User: The target is the possible toxin-antitoxin stability system protein RelE.

Target sequence: MKYDVEYSKTAVNTIKKMNSSTSKLIRTWIEKNLINTENPRIKGKALTSDLKGLWRYRVGDYRILAEIQDNKIVILILD

Starting antibody Fv: VH: QVQLQQPGAELVKPGASVKLSCKASGYTSLAYISNWVKQRPGQGLEWIGNIFAFNLKTNYNEKFKRKATLTVDTSSSTAYMQLSSLTSDDSAVYYCVRVDVFEEENSYWGQGTLVTVSA VL: DIVMTQAAPSVSVTPGESVSISCRSSKSLDSPIRPIGLYWFLQRPGQSPQLLIYRVSNRASGVPDRFSGSGSGTAFTLRISRVEAEDVGVYYCLQSLDGTSTFGAGTKLELK

Here is the predicted structure of the unmutated complex.
Amino acid sequence: MKYDVEYSKTAVNTIKKMNSSTSKLIRTWIEKNLINTENPRIKGKALTSDLKGLWRYRVGDYRILAEIQDNKIVILILD
Amino acid sequence: QVQLQQPGAELVKPGASVKLSCKASGYTSLAYISNWVKQRPGQGLEWIGNIFAFNLKTNYNEKFKRKATLTVDTSSSTAYMQLSSLTSDDSAVYYCVRVDVFEEENSYWGQGTLVTVSA
Amino acid sequence: DIVMTQAAPSVSVTPGESVSISCRSSKSLDSPIRPIGLYWFLQRPGQSPQLLIYRVSNRASGVPDRFSGSGSGTAFTLRISRVEAEDVGVYYCLQSLDGTSTFGAGTKLELK
Repeated sequence: MKYDVEYSKTAVNTIKKMNSSTSKLIRTWIEKNLINTENPRIKGKALTSDLKGLWRYRVGDYRILAEIQDNKIVILILD
Repeated sequence: QVQLQQPGAELVKPGASVKLSCKASGYTSLAYISNWVKQRPGQGLEWIGNIFAFNLKTNYNEKFKRKATLTVDTSSSTAYMQLSSLTSDDSAVYYCVRVDVFEEENSYWGQGTLVTVSA
Repeated sequence: DIVMTQAAPSVSVTPGESVSISCRSSKSLDSPIRPIGLYWFLQRPGQSPQLLIYRVSNRASGVPDRFSGSGSGTAFTLRISRVEAEDVGVYYCLQSLDGTSTFGAGTKLELK
């Protein structure tokens, strides 16, 4: 089972405001680790208390909040 | 420094509705969950529900599903709870609580709004 | 619904000594993929509650190391060593297993 990646409007706007090297670092990490992955959870941590499908990841100095859905990972916040 | 600002008190009549506000200052992220907690005088804490600012999903304690409606205005960093069909049982202090999903070691509490339901 | 039981409504302790406060859940809070969502709060007289412990055993920001949490499954404990006057208040546990949360009834800490 492979997962597709989608970006929220908020995440797209955050990426557009980044400098090109930071943006490339984050997009390259997502392409390598999340796009077409069979295990979207292996590089991340679940949120404990309030949502079952929410996962967080760390890429350099940035943190990613994502929701793992059926066959899809939705990138919600890049922070 | 993060602060949650709630009105100190609301005096309302039975059968009416009230909308409680909780405005954050010193907090700029959308990666938060707003919770609401009820405490009747001399009683313990009851969790009412929460709302996720990043996808607007809500979860409610079943006891409050037909009593409370949670919303958030992310542009002003303000959470709201509407309480409907008020009775004397709704007289309580209502706290808003904000949890950052990346920084779980912090839990921000407002000072509470005292709602008094009186004829 | 998960019921959280704090069997002792109050505990009394001599300043400088230690005390433990228990919390039990009606259902195991263990999860194969998520950390246990078990939290402890303190409400001092006249104040809003404050977070003490998150995820069973992690101290919140600014909480001294004399507060510690432990437990798994259905049984959880908050331990307070070297109790001070500022520790007086009501202690609540909270579970957050499946998107909703439930508080225990609270345990009041009093000084002898």

Reply: All structures and outcomes here are computed, not measured, with each effect coming from a comparison of predicted interfaces.

User: Numbering each chain sequentially, does light Ser31→Asp + Arg34→His + Leu97→Phe give better affinity than the starting design has?

Reply: Yes, better predicted affinity, making this the running best. In CDR-L1, Asp31 forms a salt bridge with target Lys52, where serine had no lasting contact. Light His34 trades arginine's contact with target Ala46 for Thr48, Ser49 and Lys52, and Phe97 in CDR-L3 reaches target Ser49. All three engage one target loop, so the credit cannot be divided.

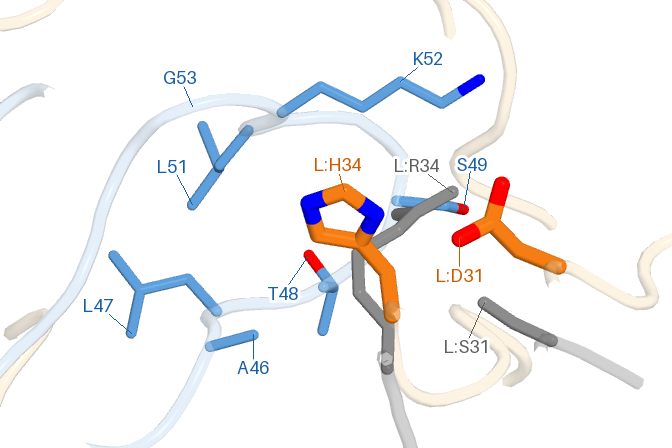
Light Arg34→His and Ser31→Asp near target Ala46, Thr48, Ser49 and Lys52, with old side chains gray, new ones orange and target residues blue. Dashes in these pictures mark polar contacts in a single prediction; the description keeps to bonds found in a majority of the models.

User: Could heavy Ile33→Trp + Glu104→Asp give a tighter hold?

Reply: No, a looser predicted hold, so neither is kept. Heavy Trp33 retains target Leu51 and adds Asp50, but Asp104 in CDR-H3 loses glutamate's salt bridge to target Arg56. Heavy Phe54 also leaves target Leu54 and Leu65, perhaps displaced by the bulky tryptophan.

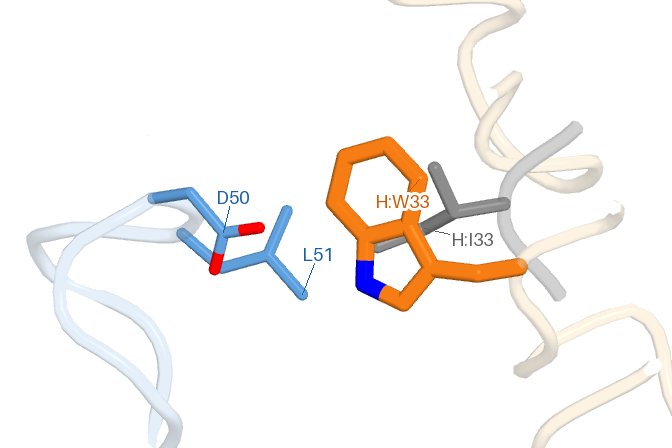
Heavy Ile33→Trp beside target Asp50 and Leu51.

User: Report the expected binding outcome of heavy Phe52→Arg + light Ser96→Ala.

Reply: Likely improved, and both join the running best. In CDR-H2, Arg52 exchanges phenylalanine's packing against target Leu51 for a hydrogen bond to the Asp50 backbone, which may suit this loop better. Light Ala96 still rests against target Asp50, though serine's backbone bond to Ser49 is absent. Light His34 gains a hydrogen bond to the backbone of target Leu47.

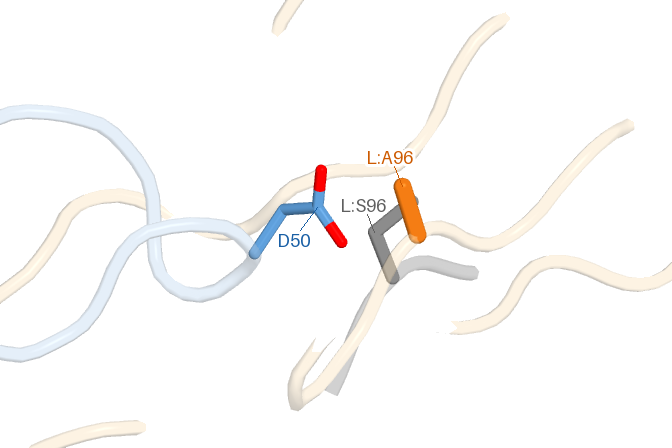
Light Ser96→Ala beside target Asp50.

User: Assume heavy Leu30→Phe + light Gly37→Arg + light Ala96→Lys are introduced. Is binding predicted to drop?

Reply: Yes, it is predicted to drop sharply, and the running best stands. Heavy Phe30 keeps target Ile77 and adds Thr10. Light Arg37 bonds with target Thr48 and Asp50, but glycine's backbone bond to Ser49 disappears, and light Lys96 only grazes Asp50. Heavy Val101 loses target Leu51 and Leu65. The long side chains may crowd a spot where small ones fit closely.

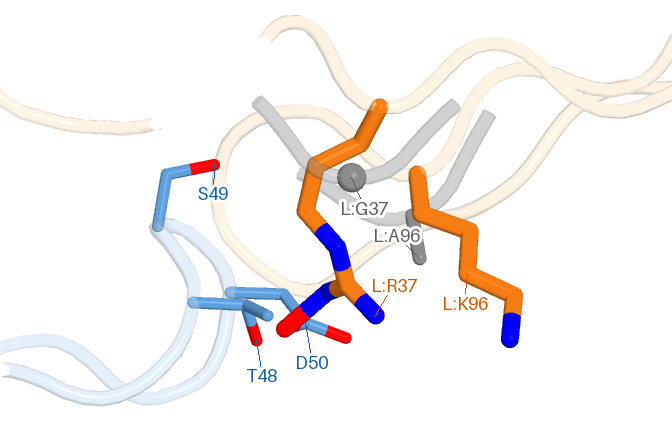
Light Gly37→Arg and Ala96→Lys near target Thr48, Ser49 and Asp50.

User: Say what heavy Arg52→Leu + light Asp31→Pro does to the interaction.

Reply: It loosens the modelled interaction, so both are set aside. Heavy Leu52 lies against target Leu51 but cannot replace arginine's hydrogen bond to Asp50. Light Pro31 touches target Ser49 instead of pairing with Lys52. Nonpolar contact appears a poor substitute for these polar links.

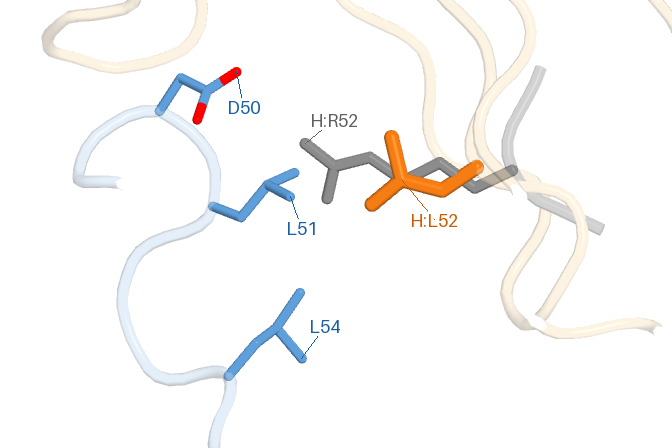
Heavy Arg52→Leu near target Asp50, Leu51 and Leu54.

User: Does heavy Val101→Met + light Ile33→Leu + light Asp98→Arg give better affinity than the running best has?

Reply: No, poorer predicted affinity, and none is kept. Heavy Met101 holds target Leu51 and Leu65 and gains a backbone bond to Arg56, but loses Leu47. Light residue 33 shifts from target Trp55 to Arg41. Light Arg98 forfeits aspartate's backbone bond with target Ser49 and salt bridge with Lys52, whose positive charge plausibly repels it.

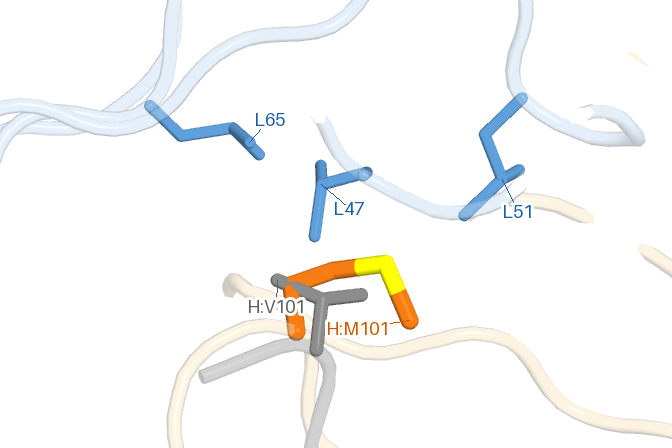
Heavy Val101→Met among target Leu47, Leu51 and Leu65.

User: Could heavy Phe54→Tyr + light Asp31→Ser + light Tyr39→His tighten the hold?

Reply: No, the predicted hold is far looser, leaving the running best unchanged. Heavy Tyr54 covers target Leu54, Leu65, Leu76 and Ile77 just as phenylalanine does, and light His39 loses only a glancing contact with target Thr48. Light Ser31 gives up the salt bridge to target Lys52, while light Ile33 and Pro35 lose their links to target Trp55 and Ser49. That suggests a loosened CDR-L1, without isolating one mutation.

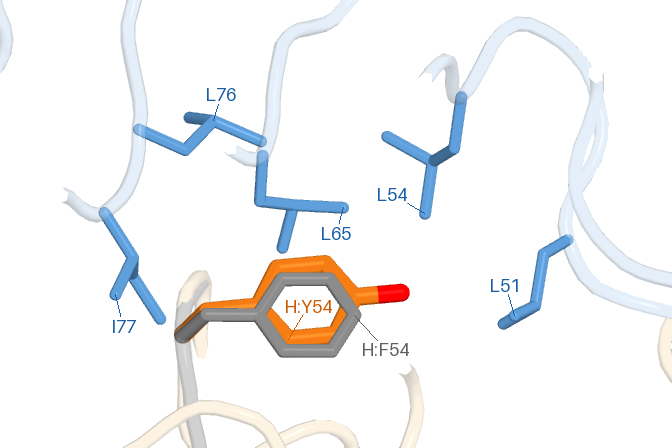
Heavy Phe54→Tyr among target Leu54, Leu65, Leu76 and Ile77.

User: Report the expected outcome of heavy Leu30→Met + light Asp31→Pro.

Reply: Binding is likely much impaired, so the running best stays. Heavy Met30 meets target Ile77 as leucine does. Light Pro31 again swaps the bridge to target Lys52 for contact with Ser49, and light His34 loses its bond to target Gly53. The missing charge or proline's rigidity may unsettle CDR-L1.

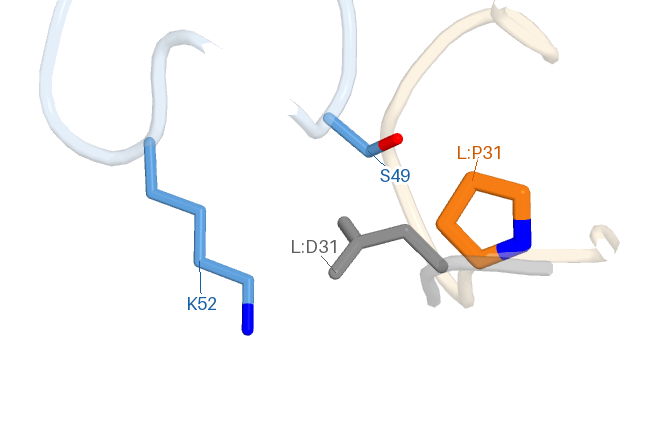
Light Asp31→Pro near target Ser49 and Lys52.

User: Assume heavy Phe102→Gln + light Leu replacing Phe97 (Phe97→Leu). Is binding predicted to drop?

Reply: Yes, it is predicted to drop, so both phenylalanines remain. Heavy Phe102 spans target strand residues Arg56, Arg63, Ile64, Leu65 and Asp79, whereas glutamine reaches only the arginines. Light Leu97 merely skims target Ser49 and Lys52, where the ring sits snugly. Broad aromatic faces probably fill these sites better.

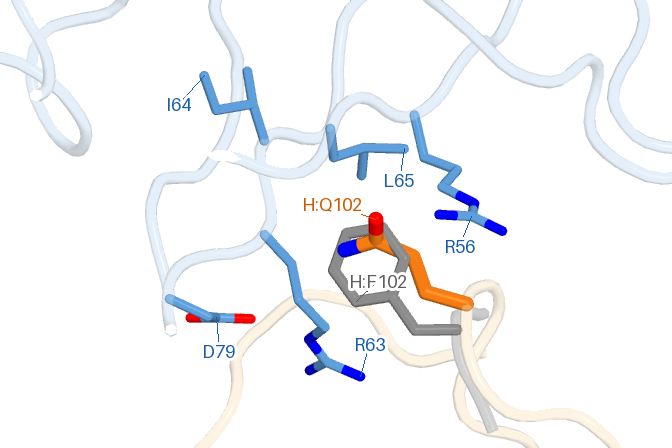
Heavy Phe102→Gln near target Arg56, Arg63, Ile64, Leu65 and Asp79.

User: Say what light His34→Asp + Pro35→Tyr + Phe97→His does to the interaction.

Reply: It greatly loosens the predicted interaction, and none is kept. In the running best, light His34 hydrogen-bonds to the backbones of target Leu47 and Gly53, light Pro35 bonds through its backbone to target Ser49, and light Phe97 leans on target Ser49 and Lys52. The variant cannot be placed reliably, so its contacts offer no explanation.

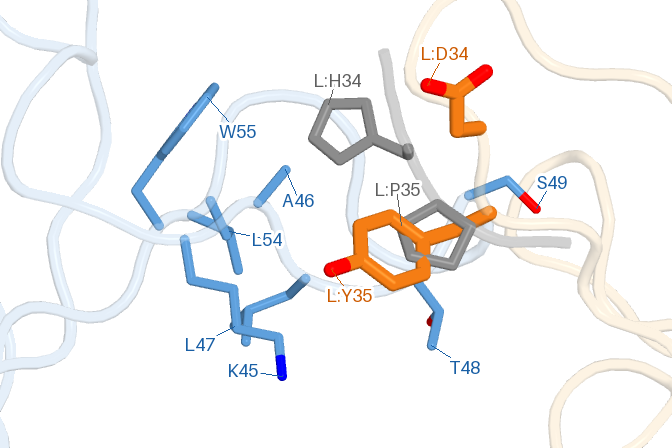
Light His34→Asp and Pro35→Tyr, overlaid on the earlier design's pose, near target Ala46, Leu47, Thr48 and Ser49.

User: Does light Asp31→Ser + Phe97→Leu give better affinity than the running best has?

Reply: No, much poorer predicted affinity, so neither reversion stays. Light Ser31 loses the bridge to target Lys52, and light Leu97 leaves that lysine and hardly reaches Ser49. The heavy chain also loses packing against target Ile77 and Leu51, suggesting that the light chain's grip helps seat the whole antibody.

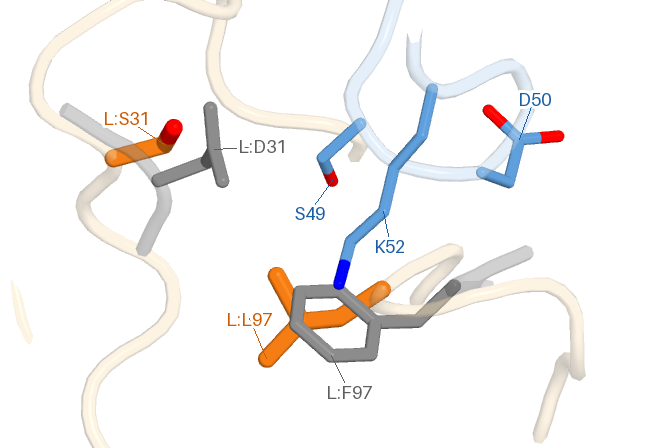
Light Phe97→Leu and Asp31→Ser near target Ser49, Asp50 and Lys52.

User: Could heavy Ala31→Ser + light Asp31→Ser give a tighter hold?

Reply: No, a far looser computed hold, and both are discarded. Heavy residue 31 only brushes target Ile77 and Asp79 either way, while light Ser31 again loses target Lys52. New salt bridges from heavy Lys57 and Glu104 to target Glu67 and Arg56 do not compensate. Losing light Asp31 is the likeliest cause, although it is never changed alone.

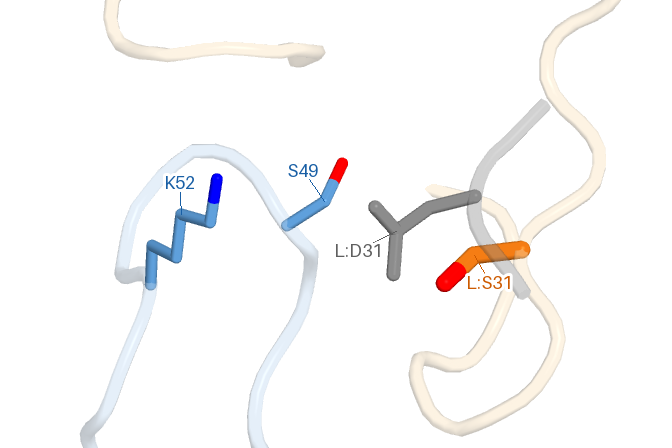
Light Asp31→Ser near target Ser49 and Lys52.

User: Report the expected binding outcome of heavy Ile33→Thr + light Ile36→Val.

Reply: Likely improved, and this becomes the running best. The smaller, more polar heavy Thr33 largely withdraws from isoleucine's contact with target Leu51. Light residue 36 scarcely touches target Ser49 before or after. The contacts do not explain this gain.

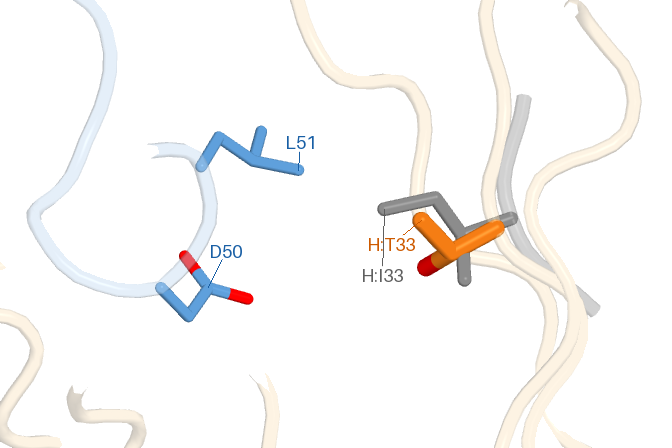
Heavy Ile33→Thr beside target Asp50 and Leu51.

User: Assume heavy Phe54→Ile + light Asp98→Glu are introduced. Is binding predicted to drop?

Reply: Yes, it is predicted to fall steeply, so neither is kept. Heavy Ile54 retains target Leu76 and Ile77 but misses Leu54 and Leu65. Light Glu98 keeps a backbone bond to target Ser49, yet both it and light Asp31 lose their bridges to target Lys52. Shape and length seem to matter even when hydrophobicity and charge are preserved.

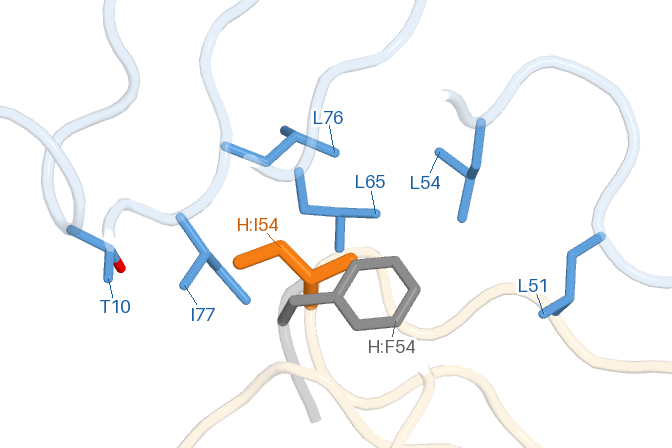
Heavy Phe54→Ile among target Leu54, Leu65, Leu76 and Ile77.

User: Say what heavy Arg52→Phe + light His34→Arg does to the interaction.

Reply: It loosens the predicted interaction greatly, and the running best stands. Heavy Phe52 trades the hydrogen bond to target Asp50 for packing against Leu51. Light Arg34 touches only target Ala46, abandoning histidine's broad fit and its bonds to Leu47 and Gly53. Light Asp31 also loses its salt bridge. The compact histidine ring probably nests in this loop better than a long, charged side chain.

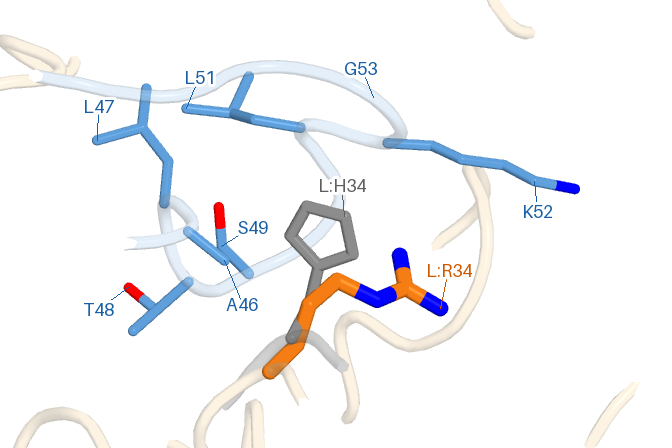
Light His34→Arg near target Ala46, Leu47, Ser49, Lys52 and Gly53.

User: Which design is best overall?

Reply: The one carrying heavy Ile33→Thr + Phe52→Arg and light Ser31→Asp + Arg34→His + Ile36→Val + Ser96→Ala + Leu97→Phe. It is predicted to bind far better than the start, with a confidently modelled interface.

Its sequence: VH: QVQLQQPGAELVKPGASVKLSCKASGYTSLAYTSNWVKQRPGQGLEWIGNIRAFNLKTNYNEKFKRKATLTVDTSSSTAYMQLSSLTSDDSAVYYCVRVDVFEEENSYWGQGTLVTVSA VL: DIVMTQAAPSVSVTPGESVSISCRSSKSLDDPIHPVGLYWFLQRPGQSPQLLIYRVSNRASGVPDRFSGSGSGTAFTLRISRVEAEDVGVYYCLQAFDGTSTFGAGTKLELK

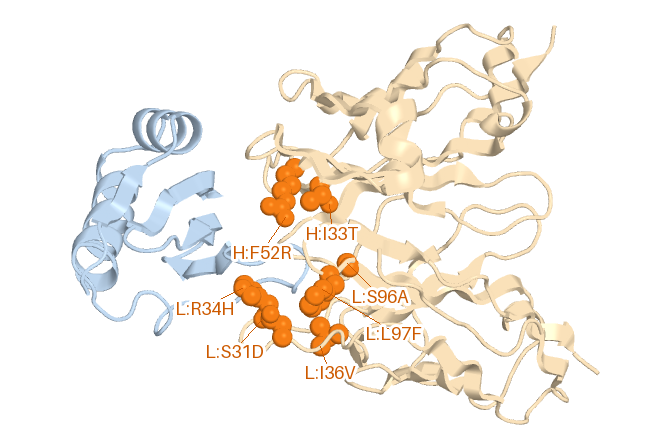
The final complex, with the target pale blue, the binder pale orange and side chains that differ from the start as orange spheres.

User: What does this target want from a binder?

Reply: The predictions favor a close, largely polar fit around the target loop from Ala46 to Gly53. That means aspartates at light 31 and 98 for target Lys52, histidine at light 34 and arginine at heavy 52 for the loop's backbone, and phenylalanine at light 97. Compact light Pro35, Gly37, Ala96 and Gly99 supply backbone hydrogen bonds to target Ser49 and Asp50.

On the target's strands, they favor hydrophobic cover around Leu65 and Ile77 from heavy Leu30, Phe54, Val101 and Phe102. Heavy Ser29 and Glu103 add polar links to target Asp79 and Arg63.

Because the mutations come in groups, each preference is an inference. Still, the predictions argue against replacing either light aspartate, putting long side chains at light 37 and 96, or giving up the rings at heavy 54 and 102 and light 34 and 97.